Interviewer: A tyrosine sits on a loop of our target, the bacterial transposase zinc-binding domain-containing protein, just after a run of acidic residues. We approach it with an 88-residue minibinder.

The target sequence is: MATTLEALKAARTDYFRAHWENEELIMEPHCACGEELDEDYYCGSCRRTCNCRFVLCEDARSLEVMQKFIHGNPDFRDFRADVLAGGVED

The starting binder is: NREISEKRWKAYVYIGMRLIRDIKEKIEEEDFSEKELKEIVEEAIEKVRNLLRSMGVEERYVDEVADYVRHKLEEFVERVLEKKRANQ

The predicted pose of the binder on its target:
């Protein structure tokens, strides 16, 4: 079952948003509230440093890459990835 | 491609900075010597390099991103050291 933005917001799950753009993997951190973050992971609206350990993949290609990455890297063992419900791949 | 886009470069930076965040928290919580901090920085940057390589990042961009992350981590460490010296 895919993941919705509403579900992430309700669970207060901060996330990376991942997709392919012109043969390039793009990853952008977000607060659970939806705000885009910068490299310091600070959300001004929530006034906290966001723990982006979930990867929300907009397409199946990025999910496949992220699953291999997460399962193959010990520093990312606590990361999870899933496909965005209603993403570009549906 | 010969040049990476700004968005792709930023994605690597975001990943690298996410990785070192736990290390920065540990540095703030514990009392490490200057020698220990130097060793922690080198270890952290090697983890960043290996992470990027596992993602298939070309070595030149691994170097560029790692240098950026190193600079940020070293700035942080210097602030921690300055704060400690001021409190003594």
């Amino acid at each position: 079952m895919a993941t919705t933005l509403e579900a992430l917001k309700a669970a207060r799950t901060d996330y990376f948003r991942a997709h392919w753009e012109n043969e390039e993997l793009i990853m952008e951190p977000h607060c659970a509230c939806g705000e885009e973050l910068d490299e310091d992971y600070y959300c001004g609206s929530c006034r906290r440093t966001c723990n982006c350990r979930f990867v929300l993949c907009e397409d199946a290609r990025s999910l496949e890459v992220m699953q291999k990455f997460i399962h193959g890297n010990p520093d990312f063992r606590d990361f999870r990835a899933d496909v965005l419900a209603g993403g570009v791949e549906d | 491609n010969r040049e990476i886009s700004e968005k792709r470069w930023k994605a690597y930076v975001y990943i690298g900075m996410r990785l070192i965040r736990d290390i920065k928290e540990k540095i703030e919580e514990e009392d490490f010597s200057e020698k220990e901090l130097k060793e922690i920085v080198e270890e952290a940057i090697e983890k960043v390099r290996n992470l990027l390589r596992s993602m298939g990042v070309e070595e030149r961009y691994v170097d560029e991103v790692a240098d950026y992350v190193r600079h940020k981590l070293e700035e942080f460490v210097e602030r921690v050291l300055e704060k400690k010296r001021a409190n003594q």

How do they meet?

Designer: Every structure and binding effect here is a computed prediction, with no measurement behind it. That tyrosine is the target's Tyr41. The binder's first helix runs past it and along a strand containing the target's Ile26 and Met27. The second helix faces the target's Phe69, Asp75 and Phe76, and the third reaches its Glu39.

Interviewer: The first step changes the binder with Arg18Asn and Leu51Val. What happens?

Designer: Predicted affinity rises, and this becomes the current lead. Arg18 lay against the target's Phe16, Tyr41 and Phe79 and hydrogen-bonded to Asn51, but sat near the like charge of Arg53. Neutral Asn18 keeps Tyr41 and bonds to the target's Cys52 backbone, while the binder's Asp22 gains a salt bridge to Arg53. Val51 keeps the target's Phe76 and trades Phe69 for Asp75. Relief of repulsion is plausible, though this step cannot separate the mutations.

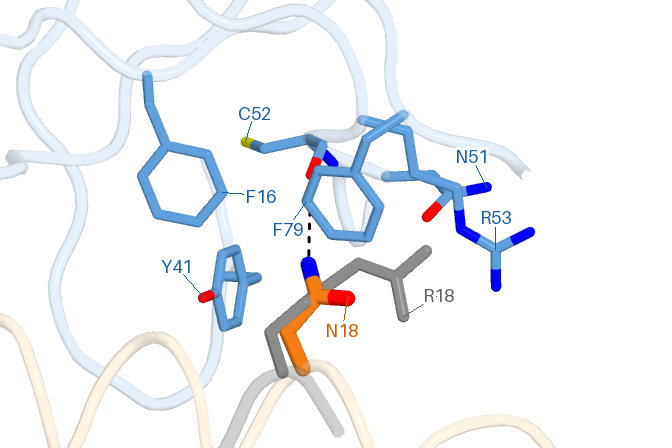
Arg18Asn, with the old side chain gray, the new one orange, and target residues including Tyr41, Cys52 and Arg53 blue. Only one of the repeated predictions is pictured each time, with dashes for its possible hydrogen bonds; only those that persist from model to model count as bonds in the text.

Interviewer: What does Ile15Lys do in the first helix?

Designer: The design is predicted to bind far worse. Both side chains touch the target's Met27, but lysine brings a charge to a greasy spot. Shielding that charge from water is probably costly.

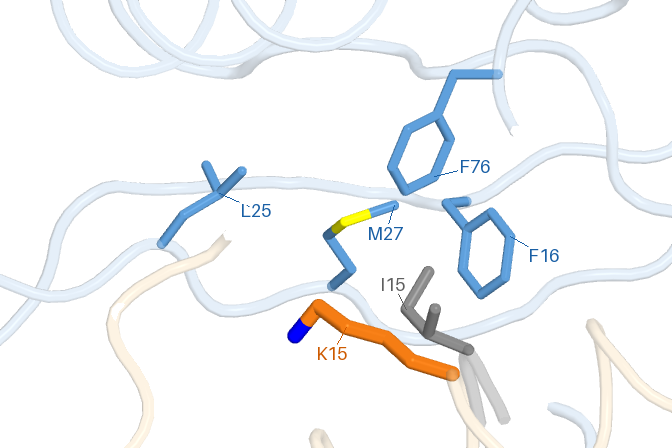
Ile15Lys among the target's Phe16, Leu25, Met27 and Phe76.

Interviewer: And Tyr14His with Leu19Asn, on the same helix?

Designer: The predicted effect is strongly negative, with no reliable placement for the binder. Tyr14 lay across the target's Glu28, Pro29, Asp38 and Glu39 and made a backbone hydrogen bond with Tyr41, whereas Leu19 only grazed Asp75. Shrinking that broad aromatic contact is the likelier cause, but both changed together.

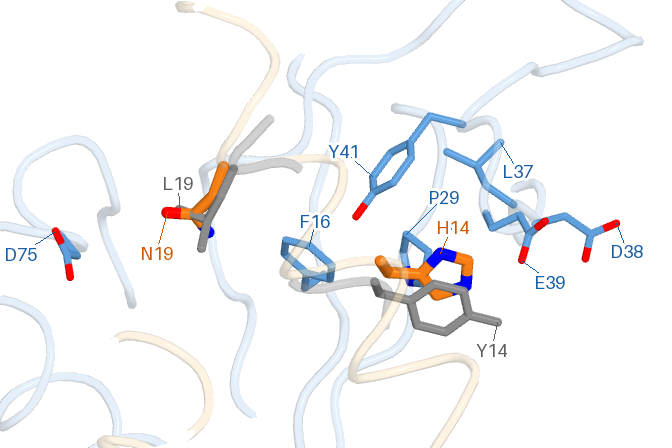
Tyr14His and Leu19Asn, with the target's Pro29, Glu39, Tyr41 and Asp75.

Interviewer: How about Lys7Tyr and Lys47His?

Designer: Predicted affinity falls sharply, and the model cannot settle on a bound arrangement. Lys7 rested against the target's Ile26, and Lys47, in the second helix, against Asp75. Removing two positive charges may matter on this acidic surface, as may fitting rings where flexible chains were.

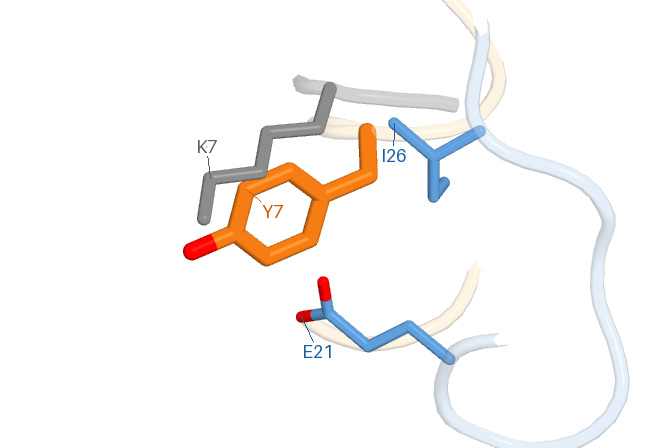
Lys7Tyr laid onto the earlier design's pose, near the target's Glu21 and Ile26.

Interviewer: Suppose Lys7Tyr is paired with Arg21Tyr?

Designer: The modelled interaction gets weaker. Tyr7 loses the target's Ile26 and finds no lasting partner. Binder Tyr21 touches Thr49 and Asn51 but gives up arginine's contact with Tyr41 and its hydrogen bond to the Cys50 backbone. Either loss could contribute.

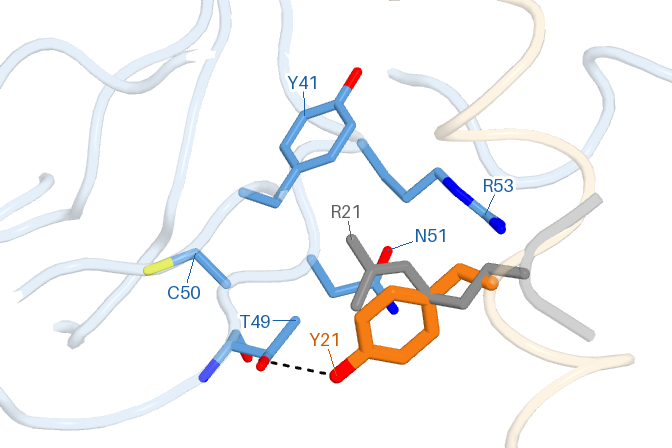
Arg21Tyr beside the target's Tyr41, Thr49, Cys50 and Asn51.

Interviewer: What comes of Ala11Thr, opposite the target's strand?

Designer: It is predicted to stabilize the complex and is carried into the current lead. Alanine simply touched the target's Met27. Threonine keeps that contact and adds a hydrogen bond to the Met27 backbone. An exposed strand edge offers unpaired backbone groups, which probably explains why a small hydroxyl-bearing side chain suits it.

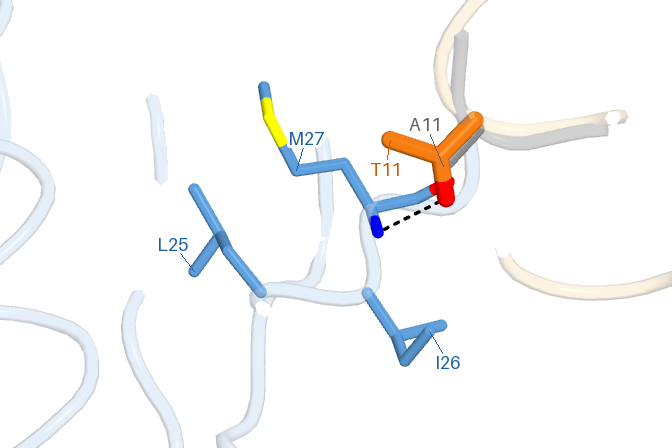
Ala11Thr facing the target's Leu25, Ile26 and Met27.

Interviewer: Where do Lys7Val and Met17His take us?

Designer: To much lower predicted affinity, without a dependable binding geometry. In the current lead, Lys7 forms a salt bridge with the target's Glu21 and leans on Ile26, while Met17 only brushes Glu39 and Tyr41. Valine is short, uncharged and less comfortable in a helix, but histidine may share the blame.

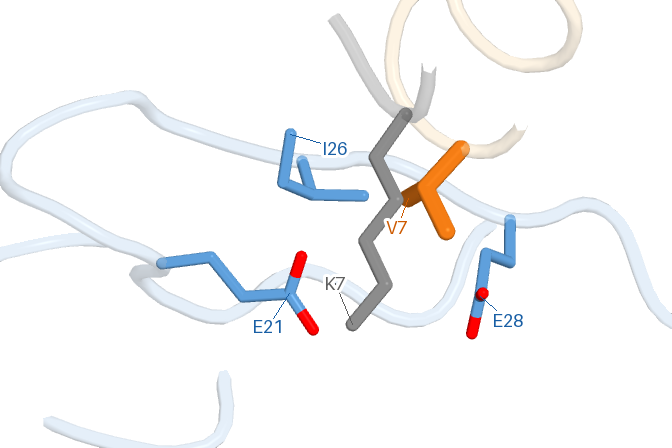
Lys7Val near the target's Glu21, Ile26 and Glu28.

Interviewer: What about Lys7Gln with Arg21Leu?

Designer: Predicted affinity is about level, so the current lead stays. Gln7 loses the salt bridge but keeps the target's Ile26. Leu21 exchanges hydrogen bonds to the Thr49 and Cys50 backbones for contact with Tyr41. Unless the effects cancel, neither the bridge nor those bonds seem essential.

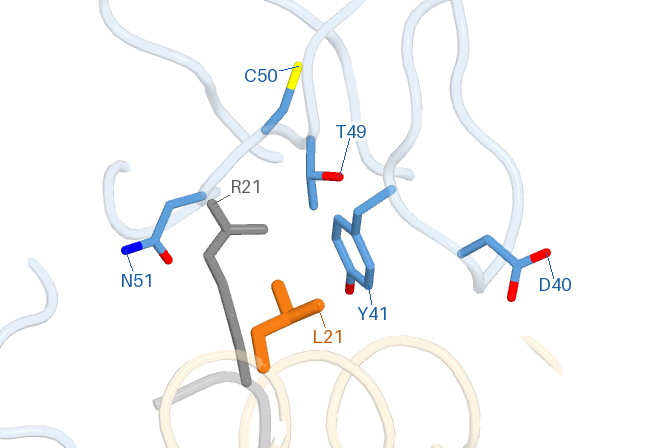
Arg21Leu with the target's Tyr41, Thr49, Cys50 and Asn51.

Interviewer: How do Thr11Ser and Ser54Gly fare?

Designer: The pair is predicted to destabilize the complex. Ser11 preserves the contact and hydrogen bond with the target's Met27, though it lacks threonine's methyl group. Gly54 loses serine's hydrogen bond to the target's Asn73, and glycine tends to loosen helices. That makes position 54 a reasonable suspect, without clearing position 11.

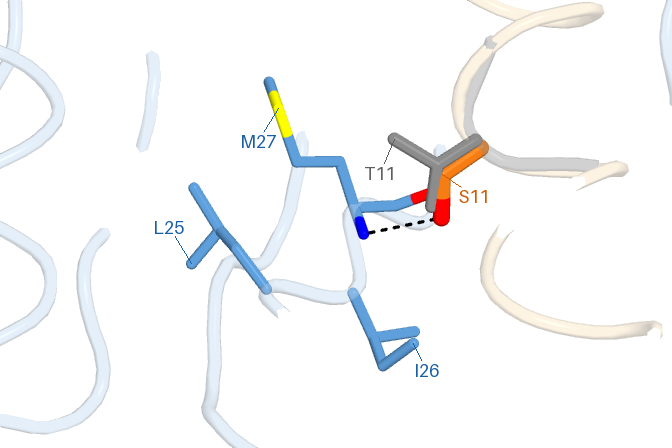
Thr11Ser alongside the target's Leu25, Ile26 and Met27.

Interviewer: Take Arg8Met and Lys72Arg. What is the result?

Designer: The modelled interaction gets stronger, and both join the current lead. Met8 keeps arginine's contacts with the target's Glu24 and Ile26 and adds nonpolar Leu25. In the third helix, Lys72 hardly reached the target's Glu39, whereas Arg72 forms salt bridges with Glu39 and Asp40. The binder's Ser5 also gains hydrogen bonds to Glu24. Either mutation, or both, could supply the gain.

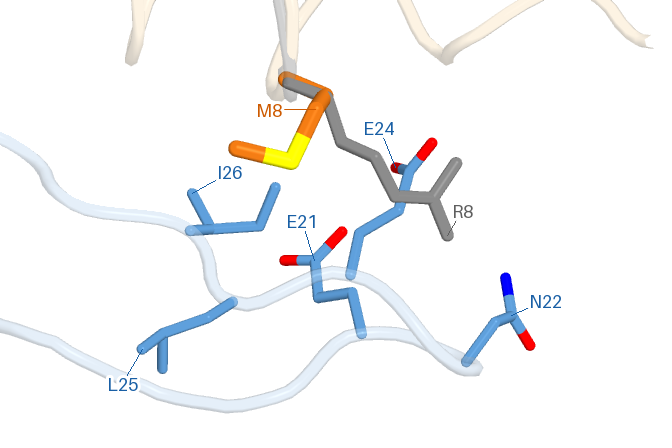
Arg8Met near the target's Glu24, Leu25 and Ile26.

Interviewer: Does Asn50Lys in the binder's second helix matter?

Designer: The predicted effect is essentially neutral, and it is not kept. Both residues only skim the target's Asn73, so the new charge has no evident partner.

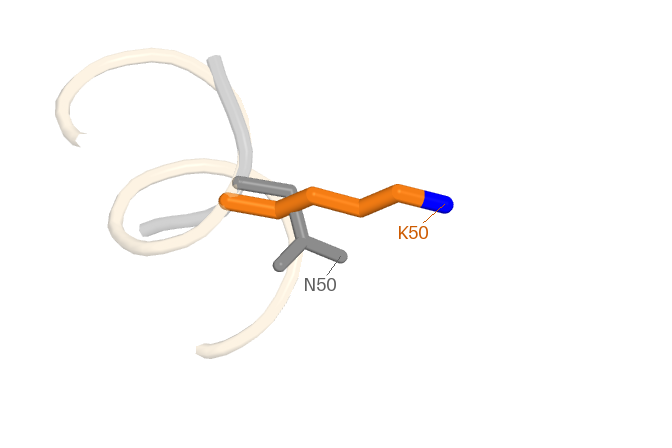
Asn50Lys, with no target residue close enough to be drawn.

Interviewer: And Ile15Leu together with Arg21Met?

Designer: That design is predicted to bind about as well, leaving the current lead in place. Leu15 stays nonpolar, keeping the target's Met27 and adding Phe16. Met21 drops the backbone hydrogen bonds but keeps Asn51 and touches Tyr41. Nonpolar contact may compensate for the lost bonds.

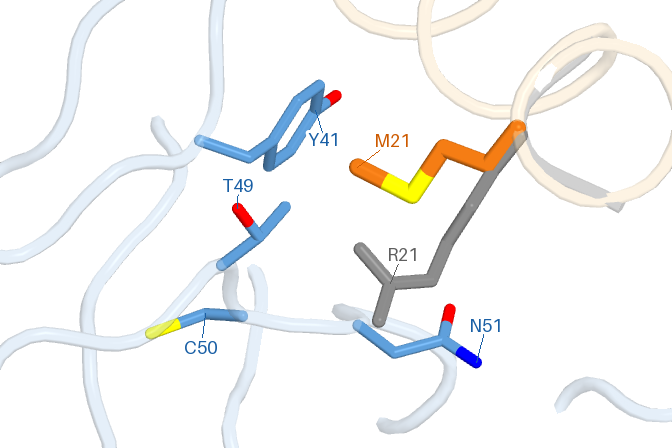
Arg21Met beside the target's Tyr41, Thr49, Cys50 and Asn51.

Interviewer: What follows from Ser5Arg and Val13Lys?

Designer: Predicted affinity falls. Ser5, in the loop before the first helix, hydrogen-bonded to the target's Glu24, but arginine holds no stable contact. Lys13 scarcely meets Glu39, which valine rested against, and the binder's Met8 loses Leu25 and Ile26. Positive charge near acidic residues apparently cannot replace a close fit.

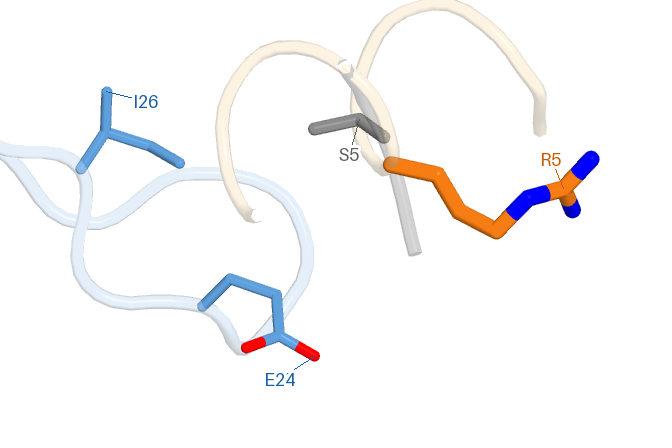
Ser5Arg near the target's Glu24 and Ile26.

Interviewer: How do Asn18Gln and Glu42Asp compare?

Designer: The modelled interaction is much the same, so neither is adopted. Gln18 retains the target's Phe16, Tyr41 and the Cys52 backbone bond, and swaps a hydrogen bond with Arg53 for one with Asn51. Either neutral amide seems to fit. Binder position 42 has no persistent target contact with either acid.

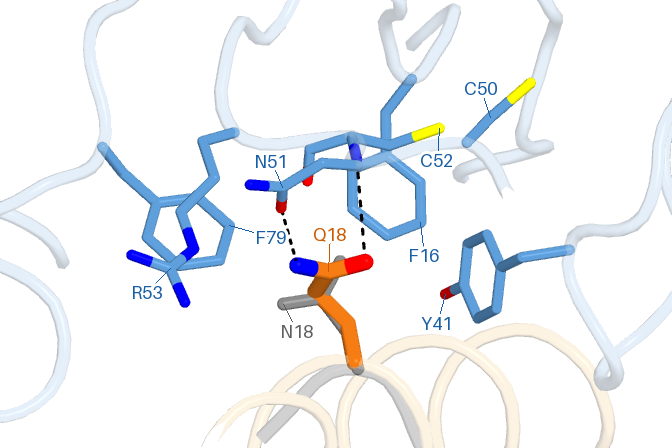
Asn18Gln among the target's Phe16, Tyr41, Asn51, Cys52 and Arg53.

Interviewer: What do Lys47Arg and Val51Leu give?

Designer: Little change in predicted affinity, and the current lead stands. Arg47 turns lysine's simple contact with the target's Asp75 into a salt bridge. Leu51 keeps Asp75 and Phe76 and also reaches Asn73. The extra contacts bring no clear modelled benefit.

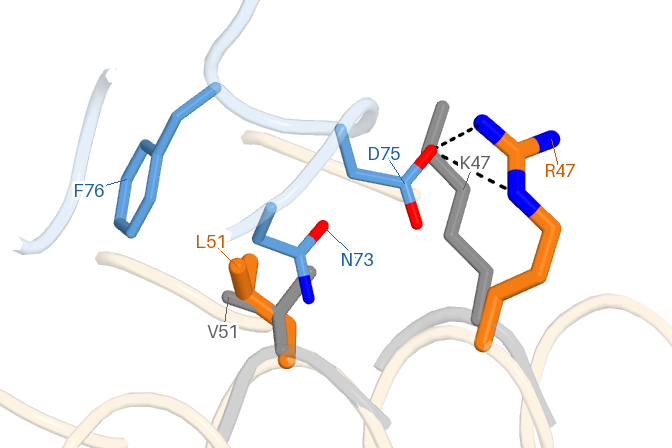
Val51Leu and Lys47Arg facing the target's Asn73, Asp75 and Phe76.

Interviewer: And Val51Leu alone?

Designer: Predicted affinity holds steady, and valine stays. Leucine keeps the target's Phe76 while exchanging Asp75 for Asn73. Since this restores the starting residue at no clear cost, it suggests Arg18Asn drove the first step's gain, although the surrounding design has since changed.

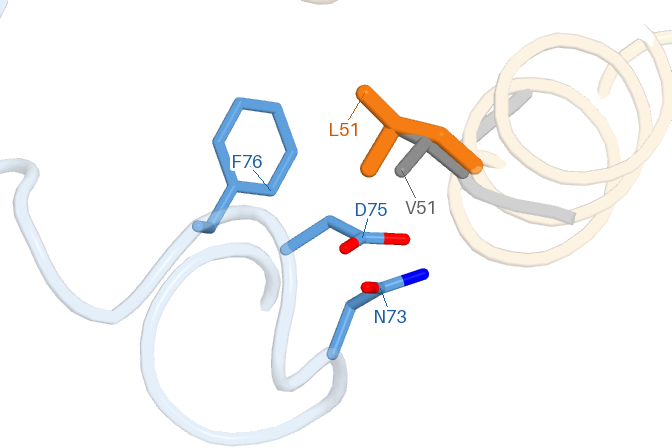
Val51Leu with the target's Asn73, Asp75 and Phe76.

Interviewer: What about Lys47Arg by itself?

Designer: The predicted effect is neutral, so lysine remains. Arginine adds the salt bridge to the target's Asp75, while a few contacts elsewhere fade, including binder Ile15 with Met27. Salt bridges must compete with water, which may limit this one's value.

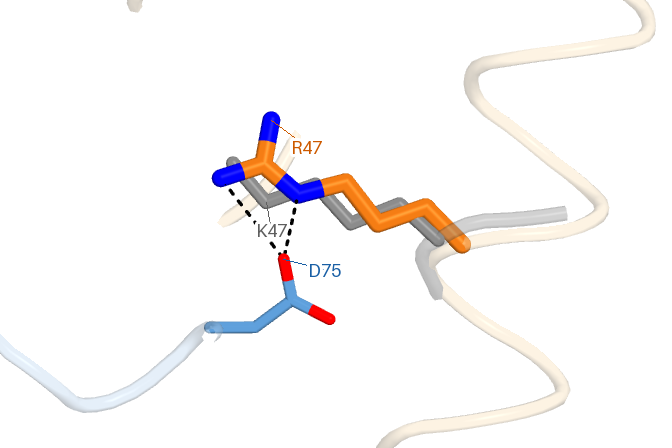
Lys47Arg next to the target's Asp75.

Interviewer: How does Lys7Leu with Ile15Val turn out?

Designer: The design is predicted to bind worse. Leu7 keeps the target's Ile26 but loses Glu21, and Val15 still touches Met27 with a smaller side chain. The binder's Met8 also loses Leu25. Glutamine lacked the salt bridge too without an evident penalty, so lost polarity at position 7 or lost bulk at 15 may matter more.

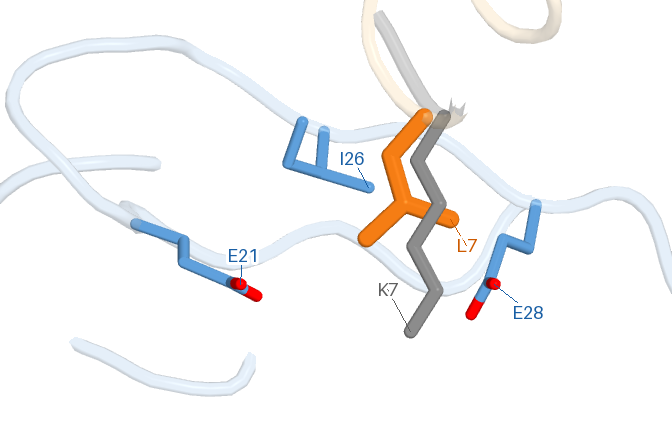
Lys7Leu near the target's Glu21, Ile26 and Glu28.

Interviewer: And Ile15Pro with Arg21Leu?

Designer: The modelled interaction gets far weaker. Pro15 retains only glancing contact with the target's Met27, Leu21 trades its backbone hydrogen bonds for Tyr41, and the binder's Ser5 and Met8 lose Glu24. Leu21 appeared in a neutral pair earlier, so I suspect proline, which lacks the backbone hydrogen a helix needs and may distort it.

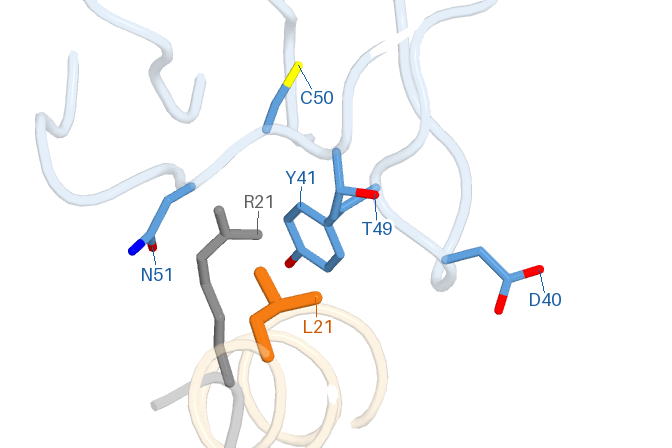
Arg21Leu beside the target's Asp40, Tyr41, Thr49, Cys50 and Asn51.

Interviewer: Which design comes out best overall?

Designer: The one carrying Arg8Met, Ala11Thr, Arg18Asn, Leu51Val and Lys72Arg. It is predicted to bind far better than the start, with a confidently modelled interface.

Its sequence is: NREISEKMWKTYVYIGMNLIRDIKEKIEEEDFSEKELKEIVEEAIEKVRNVLRSMGVEERYVDEVADYVRHRLEEFVERVLEKKRANQ

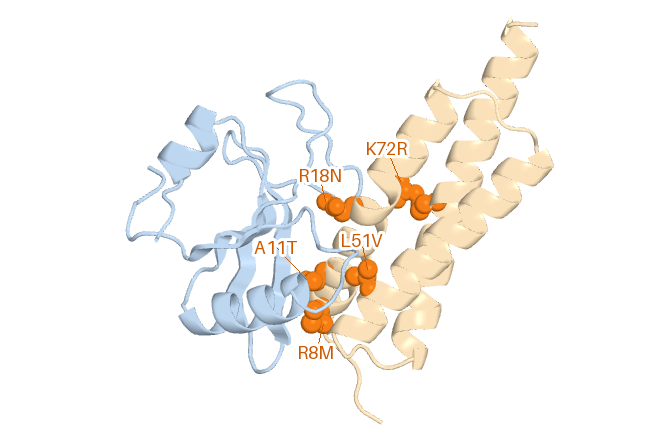
The final complex, with the target pale blue, the binder pale orange, and side chains that differ from the start as orange spheres.

Interviewer: So what does this target want from a binder?

Designer: The predictions favor an intact first helix carrying most of the interface. Along the target's strand, they favor Ser5 bonding to Glu24, a long polar residue at 7, methionine at 8 against Leu25 and Ile26, and threonine at 11 bonding to the Met27 backbone. Further along, they favor keeping Tyr14 across the target's Pro29 and acidic loop, isoleucine or leucine at 15, and a neutral amide at 18 near Cys52 and Arg53. Position 21 appears more forgiving.

On the other helices, they favor valine or leucine at 51 and Met55 against the target's Phe76, Ser54 at Asn73, and Tyr68 and Arg72 at Glu39. Much of this rests on paired mutations or unchanged contacts, so individual contributions remain uncertain.

The clearest thing to avoid is lysine at 15. The predictions also argue against proline there, arginine at 18, aromatic or aliphatic replacements at 7, and adding positive charge merely because an acidic residue is nearby.